Scientist: The target is the bacterial protein KinN: MTWTTERVEGADLDLEAVLDVYRSSGLGERRPIEDVERFAAMVRNANLVVVARDAEGRLIGIARSISDFSYATYLSDIAVSGDYQRSGIGRALIDATQKEAPQAKIILLSAPAAVEYYPHIGFTQHNSAWVLNP

The starting minibinder is: NEYGPLTDEEMEELFDIFVEVEFEVILKKASPEDQEILRRLYDYMSKNPYSGDDPEQARERRAFIRLANKVLDQ

Predicted starting complex, target first:
């Protein structure tokens, strides 16, 4: 096992390292990574952030969430470095997020391709979700 | 068995692939020939959600798993 997970403060993360994970995972194509100030605010203002690091301490995965730690955790982003994909890191990041706020339900908007596989890991599809676009 | 329902392990593989890997990342690593096959399989899965009622749904997803893993293992 060449990686571990830990909760961190978003403000303590090296922003360029976070950007590298978003780019290599492909998630960056669906996030405003070109607007550096906006992206920095996303990372800084998330209050439940779990990362994965390799044995050398390099950032290789991130789950970025907003949570009240009691009822609701909104899991906005999961990104895993292209060199470590299919290593179970995505699942481990979700598990670590739940562990930090075990009474809160995890709510997410799934990547389109992943929608039908979330039930396998225990999610229930919610049919009352509404989105107001900016 | 190409036509039996997806196993729990196969569902986990699809979860790991689609949660951790954007489809475009897989395409970038694939040969042009494999890209064409991956696009066809991805389009099929998008249009034919897995229900367990149609053996083709399992077969096509197994084909996707095999090719995606081949490409990502290169």
């Amino acid at each position: 096992m060449t990686w571990t997970t830990e909760r961190v403060e978003g403000a303590d993360l090296d922003l360029e390292a976070v950007l590298d994970v978003y780019r290599s995972s492909g998630l960056g194509e669906r996030r405003p990574i070109e607007d550096v100030e906006r992206f920095a605010a996303m990372v800084r203002n998330a209050n439940l952030v779990v990362v994965a690091r390799d044995a050398e301490g390099r950032l290789i995965g991130i789950a970025r969430s907003i949570s009240d730690f009691s009822y609701a955790t909104y899991l906005s982003d999961i990104a895993v470095s292209g060199d470590y994909q299919r290593s179970g890191i995505g699942r481990a990041l979700i598990d670590a997020t739940q562990k930090e706020a075990p009474q809160a339900k995890i709510i997410l908007l799934s990547a389109p391709a992943a929608v039908e596989y979330y039930p396998h890991i225990g999610f229930t599809q919610h049919n009352s979700a509404w989105v107001l676009n900016p | 068995n190409e036509y039996g329902p997806l196993t729990d392990e196969e569902m986990e593989e699809l979860f790991d692939i689609f949660v951790e890997v954007e489809f475009e990342v897989i395409l970038k690593k694939a040969s042009p020939e494999d890209q064409e096959i991956l696009r066809r399989l991805y389009d099929y899965m998008s249009k034919n959600p897995y229900s367990g009622d149609d053996p083709e749904q399992a077969r096509e997803r197994r084909a996707f798993i095999r090719l995606a893993n081949k490409v990502l293992d290169q």

Nothing here has been measured, and all structures and effects on binding are computed predictions.

The first design swaps binder phenylalanine 15 to valine, tyrosine 50 to phenylalanine and aspartate 73 to threonine. On the target, Phe15 touches Arg91, Tyr117, Tyr118 and Ile121, Tyr50's backbone hydrogen-bonds to Glu116, and Asp73 pairs with Arg86. Do the swaps reduce binding?

Colleague: Yes, predicted binding falls, so the start remains the current lead. Val15 misses target Tyr118, Phe50 loses the hydrogen bond and Thr73 the salt bridge. Any of these losses could contribute.

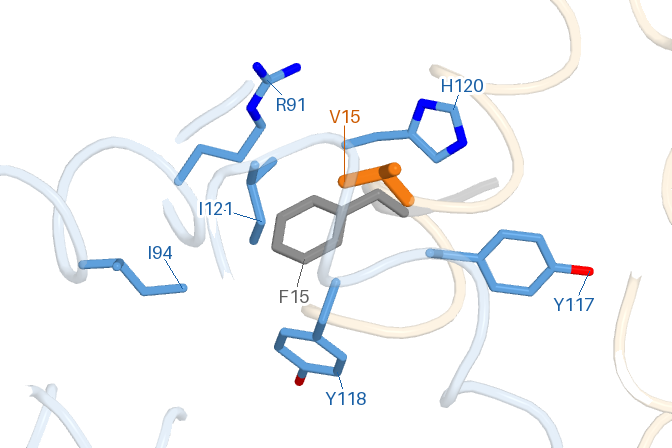
Phenylalanine 15 to valine near target Arg91, Tyr117 and Tyr118, with the old side chain gray, the new orange and target residues blue. Dashes in these pictures mark polar contacts in a single prediction; only those that persist from model to model count as bonds in the text.

Scientist: Take binder glutamate 12 to arginine, leucine 14 to glutamine and valine 19 to serine, all in the first helix. The originals contact target Arg91 and His120, Tyr117, and Ile78 and Tyr118, respectively. Does complementarity improve?

Colleague: No, modelled binding worsens, and the binder's placement is uncertain. Plausibly, arginine repels target Arg91 while the polar replacements weaken hydrophobic packing.

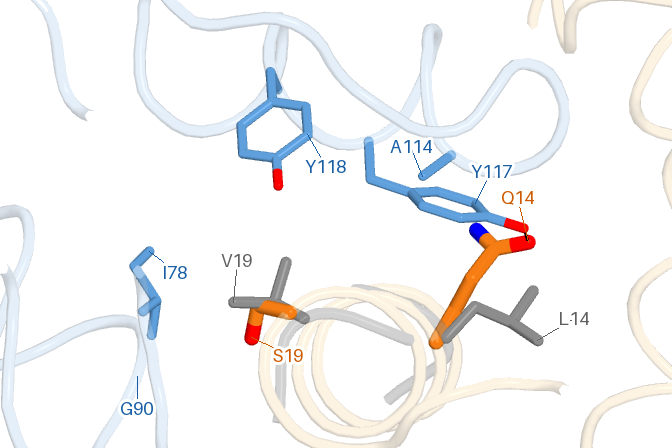
Valine 19 to serine and leucine 14 to glutamine near target Ile78, Tyr117 and Tyr118.

Scientist: Binder Glu20 touches target Val80 and hydrogen-bonds with Gln85 and the backbone of Arg86, Ile89 and Gly90. Could glutamate 20 to lysine cost some grip?

Colleague: Yes, the predicted grip loosens greatly, leaving no reliable pose. That target loop leads into a helix and probably offers backbone NH groups, which suit a carboxylate but not lysine's positive charge.

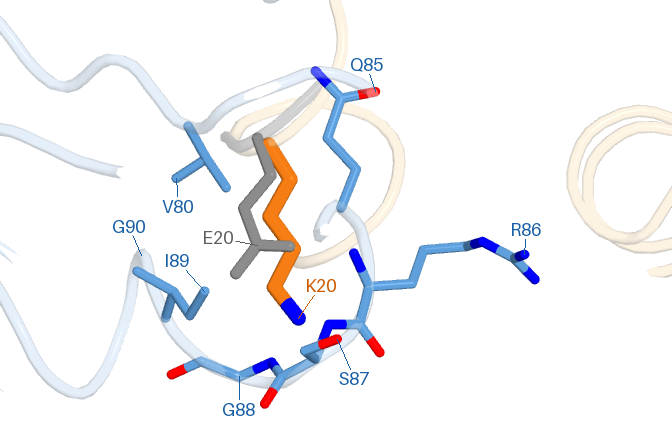
Glutamate 20 to lysine, overlaid on the lead's pose, near target Gln85 through Gly90.

Scientist: Consider binder glutamate 12 to glycine, leucine 14 to asparagine and glutamate 22 to aspartate. Glu12 pairs with target Arg91 and Leu14 meets Tyr117, while Glu22, in a loop, touches target Ser25 through Leu27 and pairs with Arg30. Is this a better binder?

Colleague: No, it's predicted to be far worse, with no dependable placement. Glycine and asparagine may weaken both the helix and its contacts, but no swap can be singled out.

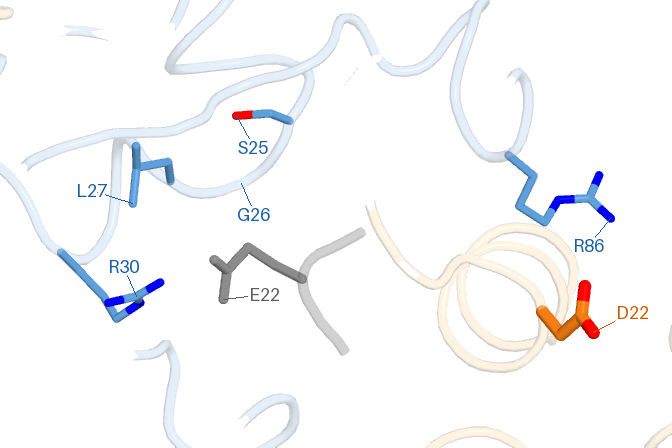
Glutamate 22 to aspartate, overlaid on the lead's pose, near target Ser25, Gly26 and Arg30.

Scientist: Do binder glutamate 22 to methionine and asparagine 69 to aspartate reduce binding? Glu22 pairs with target Arg30, and Asn69, in the fourth helix, hydrogen-bonds to target Arg86.

Colleague: Yes, computed binding drops sharply, and the pose is unresolved. Methionine cannot form a salt bridge, and aspartate might disturb the arrangement around target Arg86, though their effects aren't separable.

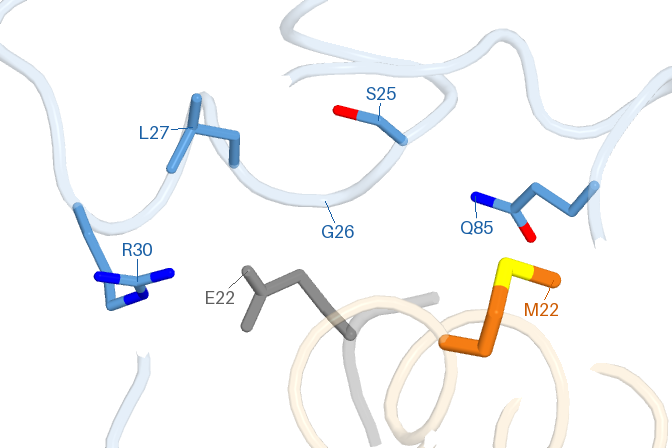
Glutamate 22 to methionine, overlaid on the lead's pose, near target Gly26 and Arg30.

Scientist: Binder Val21, just past the first helix, rests against target Gln85. Does valine 21 to isoleucine improve complementarity?

Colleague: Yes, predicted binding improves, and this becomes the current lead. Ile21 touches both Gln85 and Arg86 on the target, so its extra carbon probably covers more of that loop.

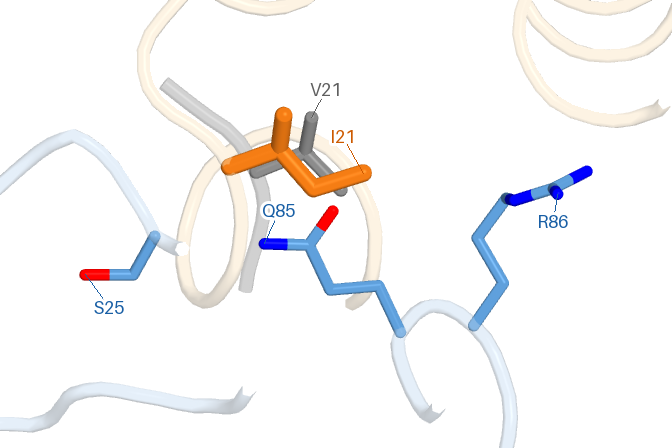
Valine 21 to isoleucine near target Ser25, Gln85 and Arg86.

Scientist: Could binder phenylalanine 15 to alanine with glutamate 20 to lysine cost some grip? Phe15 sits among target Tyr117, Tyr118 and Ile121, and Glu20 bonds to the target's loop backbone.

Colleague: Yes, the modelled grip is much looser, with no trustworthy pose. Lys20 was already damaging alone, so the cost of removing the ring is unknown.

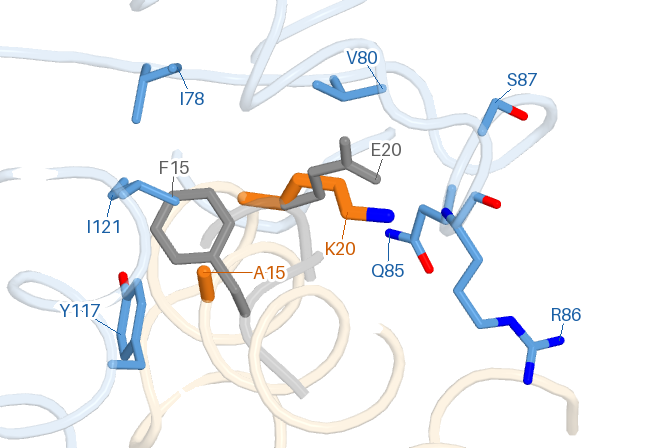
Glutamate 20 to lysine and phenylalanine 15 to alanine near target Gln85, Arg86 and Tyr117.

Scientist: Binder Leu14 lies against target Tyr117, and binder Asp73 pairs with target Arg86. Do leucine 14 to isoleucine and aspartate 73 to glutamate make a better binder?

Colleague: No, a worse one, by prediction. Both contacts survive, although binder Phe15 loses touch with target Arg91. Isoleucine's branching near the backbone might shift the helix, but the contacts don't settle it.

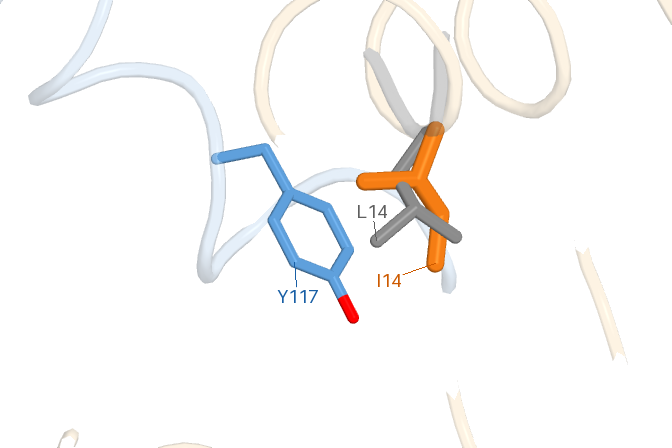
Leucine 14 to isoleucine beside target Tyr117.

Scientist: Next come binder isoleucine 21 to valine and isoleucine 26 to valine. Ile21 touches target Gln85 and Arg86, while Ile26, in the second helix, has no lasting target contact. Do they reduce binding?

Colleague: No, predicted binding increases, making this the current lead. Val21 gives up target Arg86, and Val26 makes no steady contact either. Binder Glu20 gains packing against target Gln85, while binder Glu22 loses a backbone bond to target Ser25. Only Val26 now differs from the start, so it seems to help indirectly, perhaps through the binder's own packing.

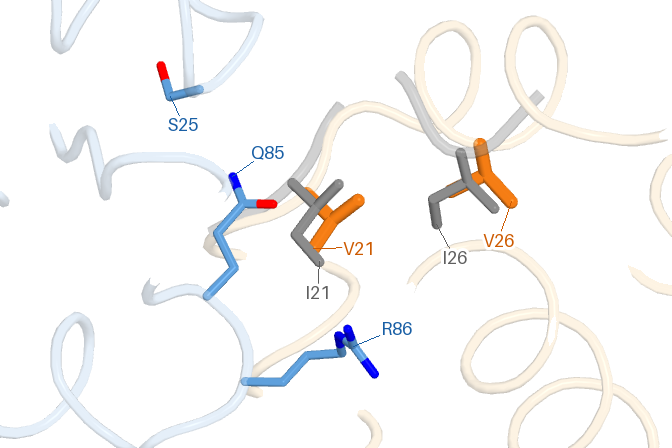
Isoleucine 21 to valine and isoleucine 26 to valine, with target Ser25, Gln85 and Arg86.

Scientist: Binder Met45, in the third helix, grazes target Glu116 and Tyr117, and binder Pro49, in a loop, grazes Glu116. Do methionine 45 to asparagine and proline 49 to glutamate improve complementarity?

Colleague: No, computed binding is far worse. Both new residues merely brush target Glu116, so contacts explain little. Charge repulsion there, or a less stable binder fold, could be responsible.

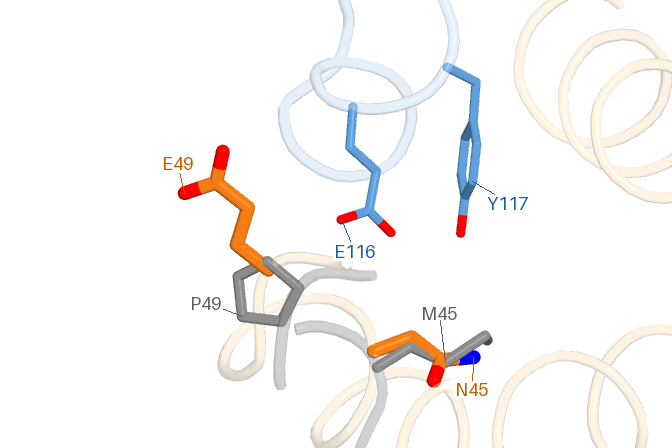
Methionine 45 to asparagine and proline 49 to glutamate near target Glu116 and Tyr117.

Scientist: Binder Asn69 hydrogen-bonds to target Arg86. Could asparagine 69 to glutamine cost some grip?

Colleague: Yes, the predicted grip loosens considerably. Gln69 touches target Arg86 without the hydrogen bond, and a new salt bridge from binder Glu13 to that arginine doesn't compensate. The longer side chain probably misplaces the amide.

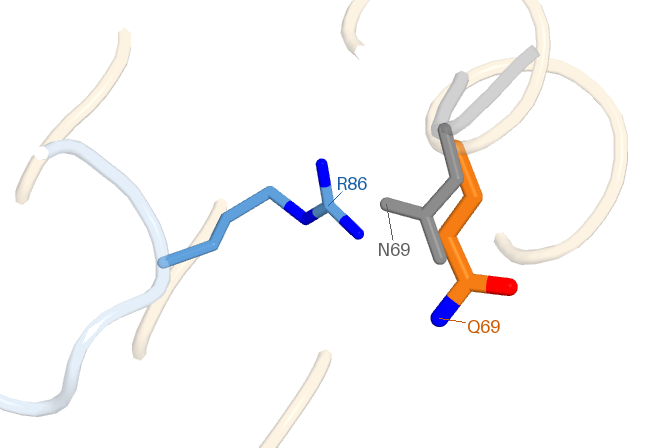
Asparagine 69 to glutamine beside target Arg86.

Scientist: Take binder methionine 11 to glycine, glutamate 20 to glutamine and tyrosine 50 to histidine. The originals contact target Tyr117 and His120, the loop around Arg86, and Glu116, respectively. Is this a better binder?

Colleague: No, it's expected to be much worse, and its placement is unclear. Glycine removes a packing side chain and glutamine removes the charge facing the target loop, so either could matter, as could histidine.

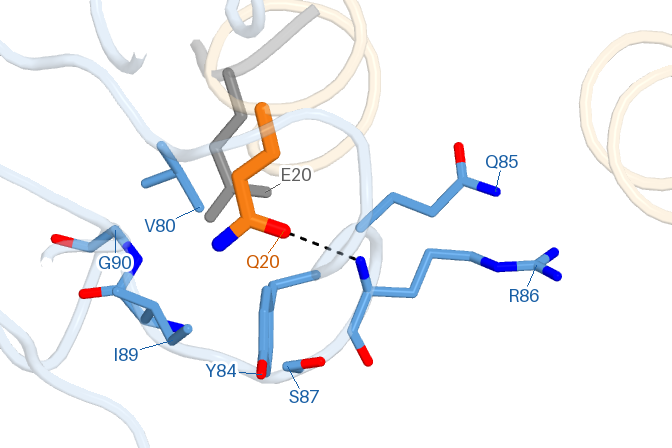
Glutamate 20 to glutamine near target Val80, Gln85, Arg86 and Gly90.

Scientist: What about binder leucine 14 to phenylalanine, valine 21 to glutamate and glutamate 22 to aspartate? The originals meet target Tyr117, Gln85, and Gly26 and Arg30, respectively. Do the swaps reduce binding?

Colleague: Yes, predicted binding falls steeply, without a credible pose. A ring may crowd position 14, or a charge may suit position 21 poorly, but the blame can't be assigned.

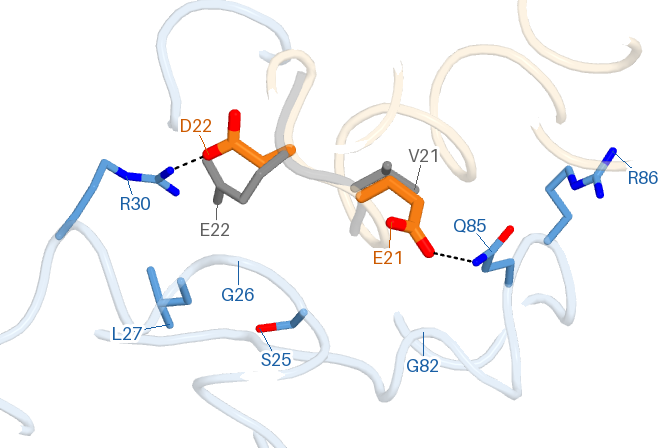
Glutamate 22 to aspartate and valine 21 to glutamate near target Gly26, Arg30 and Gln85.

Scientist: Consider binder glutamate 12 to aspartate, glutamate 22 to aspartate and tyrosine 42 to phenylalanine. Glu12 bonds to target Arg91 and His120, Glu22 contacts target Gly26 and Arg30, and Tyr42, in the third helix, touches target Ala113. Does complementarity improve?

Colleague: Yes, modelled binding improves, and all three swaps enter the current lead. Asp12 keeps both bonds and now also lies against target Arg91, Phe42 retains Ala113, and Asp22 keeps Gly26 but loses Arg30. Binder Asp16 gains a salt bridge to target Arg91, binder Phe15 reaches target Ile94, and binder Val21 reaches target Arg86. The first helix may sit more snugly, though no single swap earns the credit. Evidently the Arg30 salt bridge is dispensable here.

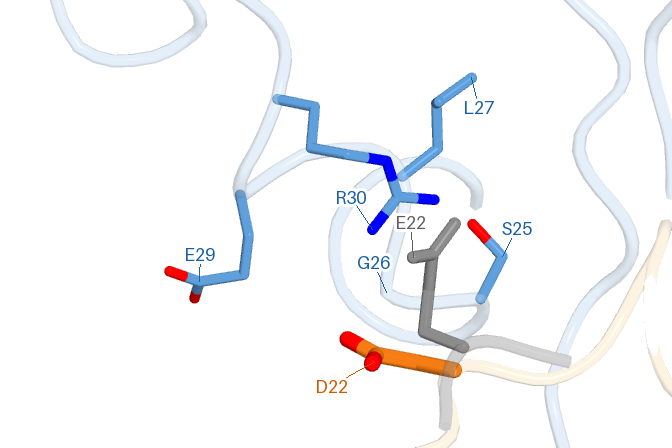
Glutamate 22 to aspartate near target Gly26, Glu29 and Arg30.

Scientist: Could binder glutamate 20 to aspartate and leucine 72 to isoleucine cost some grip? Glu20 bonds to the backbone of target Arg86 and Gly90, and Leu72 leans on target Arg86.

Colleague: Yes, the computed grip is far weaker. Ile72 keeps its contact, but Asp20 loses both its packing and its hydrogen bond with target Gly90. That suggests reach matters alongside charge, although isoleucine may contribute.

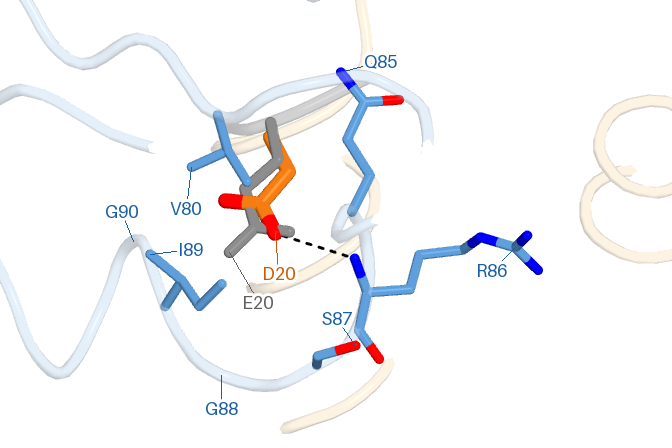
Glutamate 20 to aspartate near target Val80, Arg86 and Gly90.

Scientist: Binder Leu14 touches target Tyr117, and binder Val19 touches target Ile78 and Tyr118. Do leucine 14 to tyrosine and valine 19 to leucine make a better binder?

Colleague: No, a far worse one, according to the predictions. Tyr14 still meets target Tyr117, while Leu19 trades target Tyr118 for Gly90 and Ile94. Binder Asp8 also loses its backbone bond to target His120. The added bulk may displace the helix.

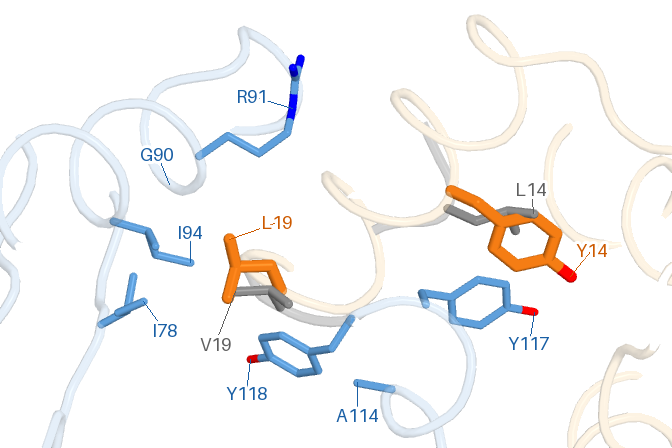
Valine 19 to leucine and leucine 14 to tyrosine near target Ile78, Ile94, Tyr117 and Tyr118.

Scientist: Does binder leucine 14 to tyrosine alone, at that contact with target Tyr117, reduce binding?

Colleague: Yes, predicted binding drops sharply. The contact persists and a few others appear, but binder Asp12 and Asp16 lose packing and a salt bridge, respectively, with target Arg91, and binder Val19 loses target Tyr118. The ring probably shifts the helix. This swap suffices for a large loss, so Leu19's own effect remains unknown.

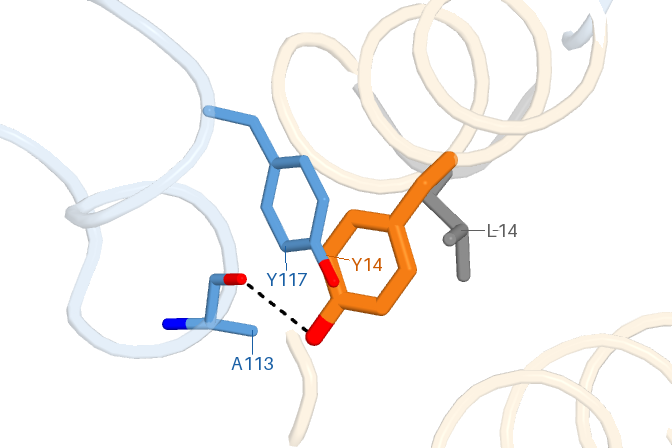
Leucine 14 to tyrosine near target Ala113 and Tyr117.

Scientist: Binder Glu20 engages the target loop, while binder Arg61, in the fourth helix, pairs with target Glu116 and hydrogen-bonds to Tyr117. Do glutamate 20 to serine and arginine 61 to leucine improve complementarity?

Colleague: No, modelled binding is much worse, with no convincing placement. Serine lacks glutamate's reach and charge, and leucine can make neither of arginine's bonds, so both sites probably suffer.

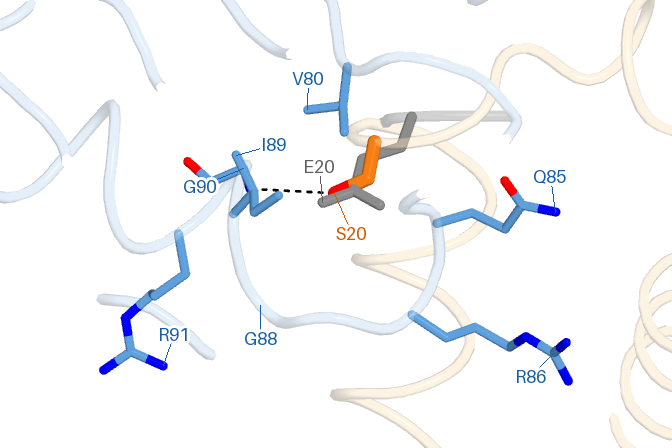
Glutamate 20 to serine near target Gln85, Arg86 and Gly90.

Scientist: Which design is best overall?

Colleague: The current lead, carrying binder Asp12, Asp22, Val26 and Phe42. It is predicted to bind far better than the start, with a confidently modelled interface: NEYGPLTDEEMDELFDIFVEVDFEVVLKKASPEDQEILRRLFDYMSKNPYSGDDPEQARERRAFIRLANKVLDQ

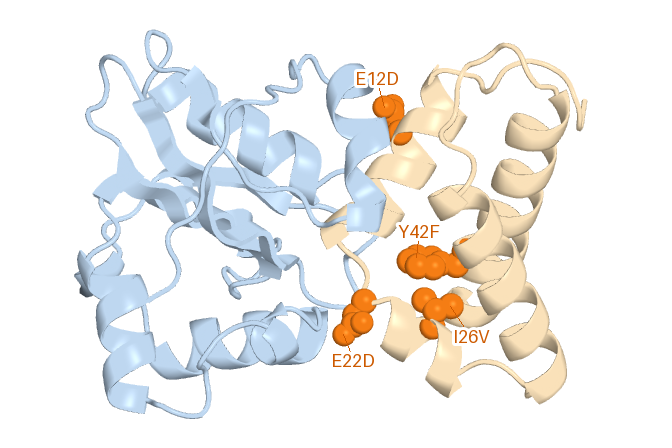
The final complex, with the target pale blue, the binder pale orange and side chains differing from the start as orange spheres.

Scientist: What does this target want from a binder?

Colleague: The predictions favor a first helix with hydrophobic binder Met11, Leu14, Phe15, Phe18 and Val19 covering the patch around target Tyr117 and Tyr118, with Phe42 against target Ala113. They favor glutamate at binder position 20, reaching the target's loop backbone, and a branched hydrophobic residue at 21. Acidic binder residues 12 and 16 face target Arg91, binder Asn69 and Asp73 hold target Arg86, and binder Arg61 pairs with target Glu116. Valine is preferred at binder position 26, despite making no steady target contact.

The clearest swaps to avoid, each predicted to be costly alone, are lysine at 20, tyrosine at 14 and glutamine at 69. Every design replacing binder Leu14 or Glu20, or shrinking Phe15, also fares worse in the predictions, though most carry other swaps too.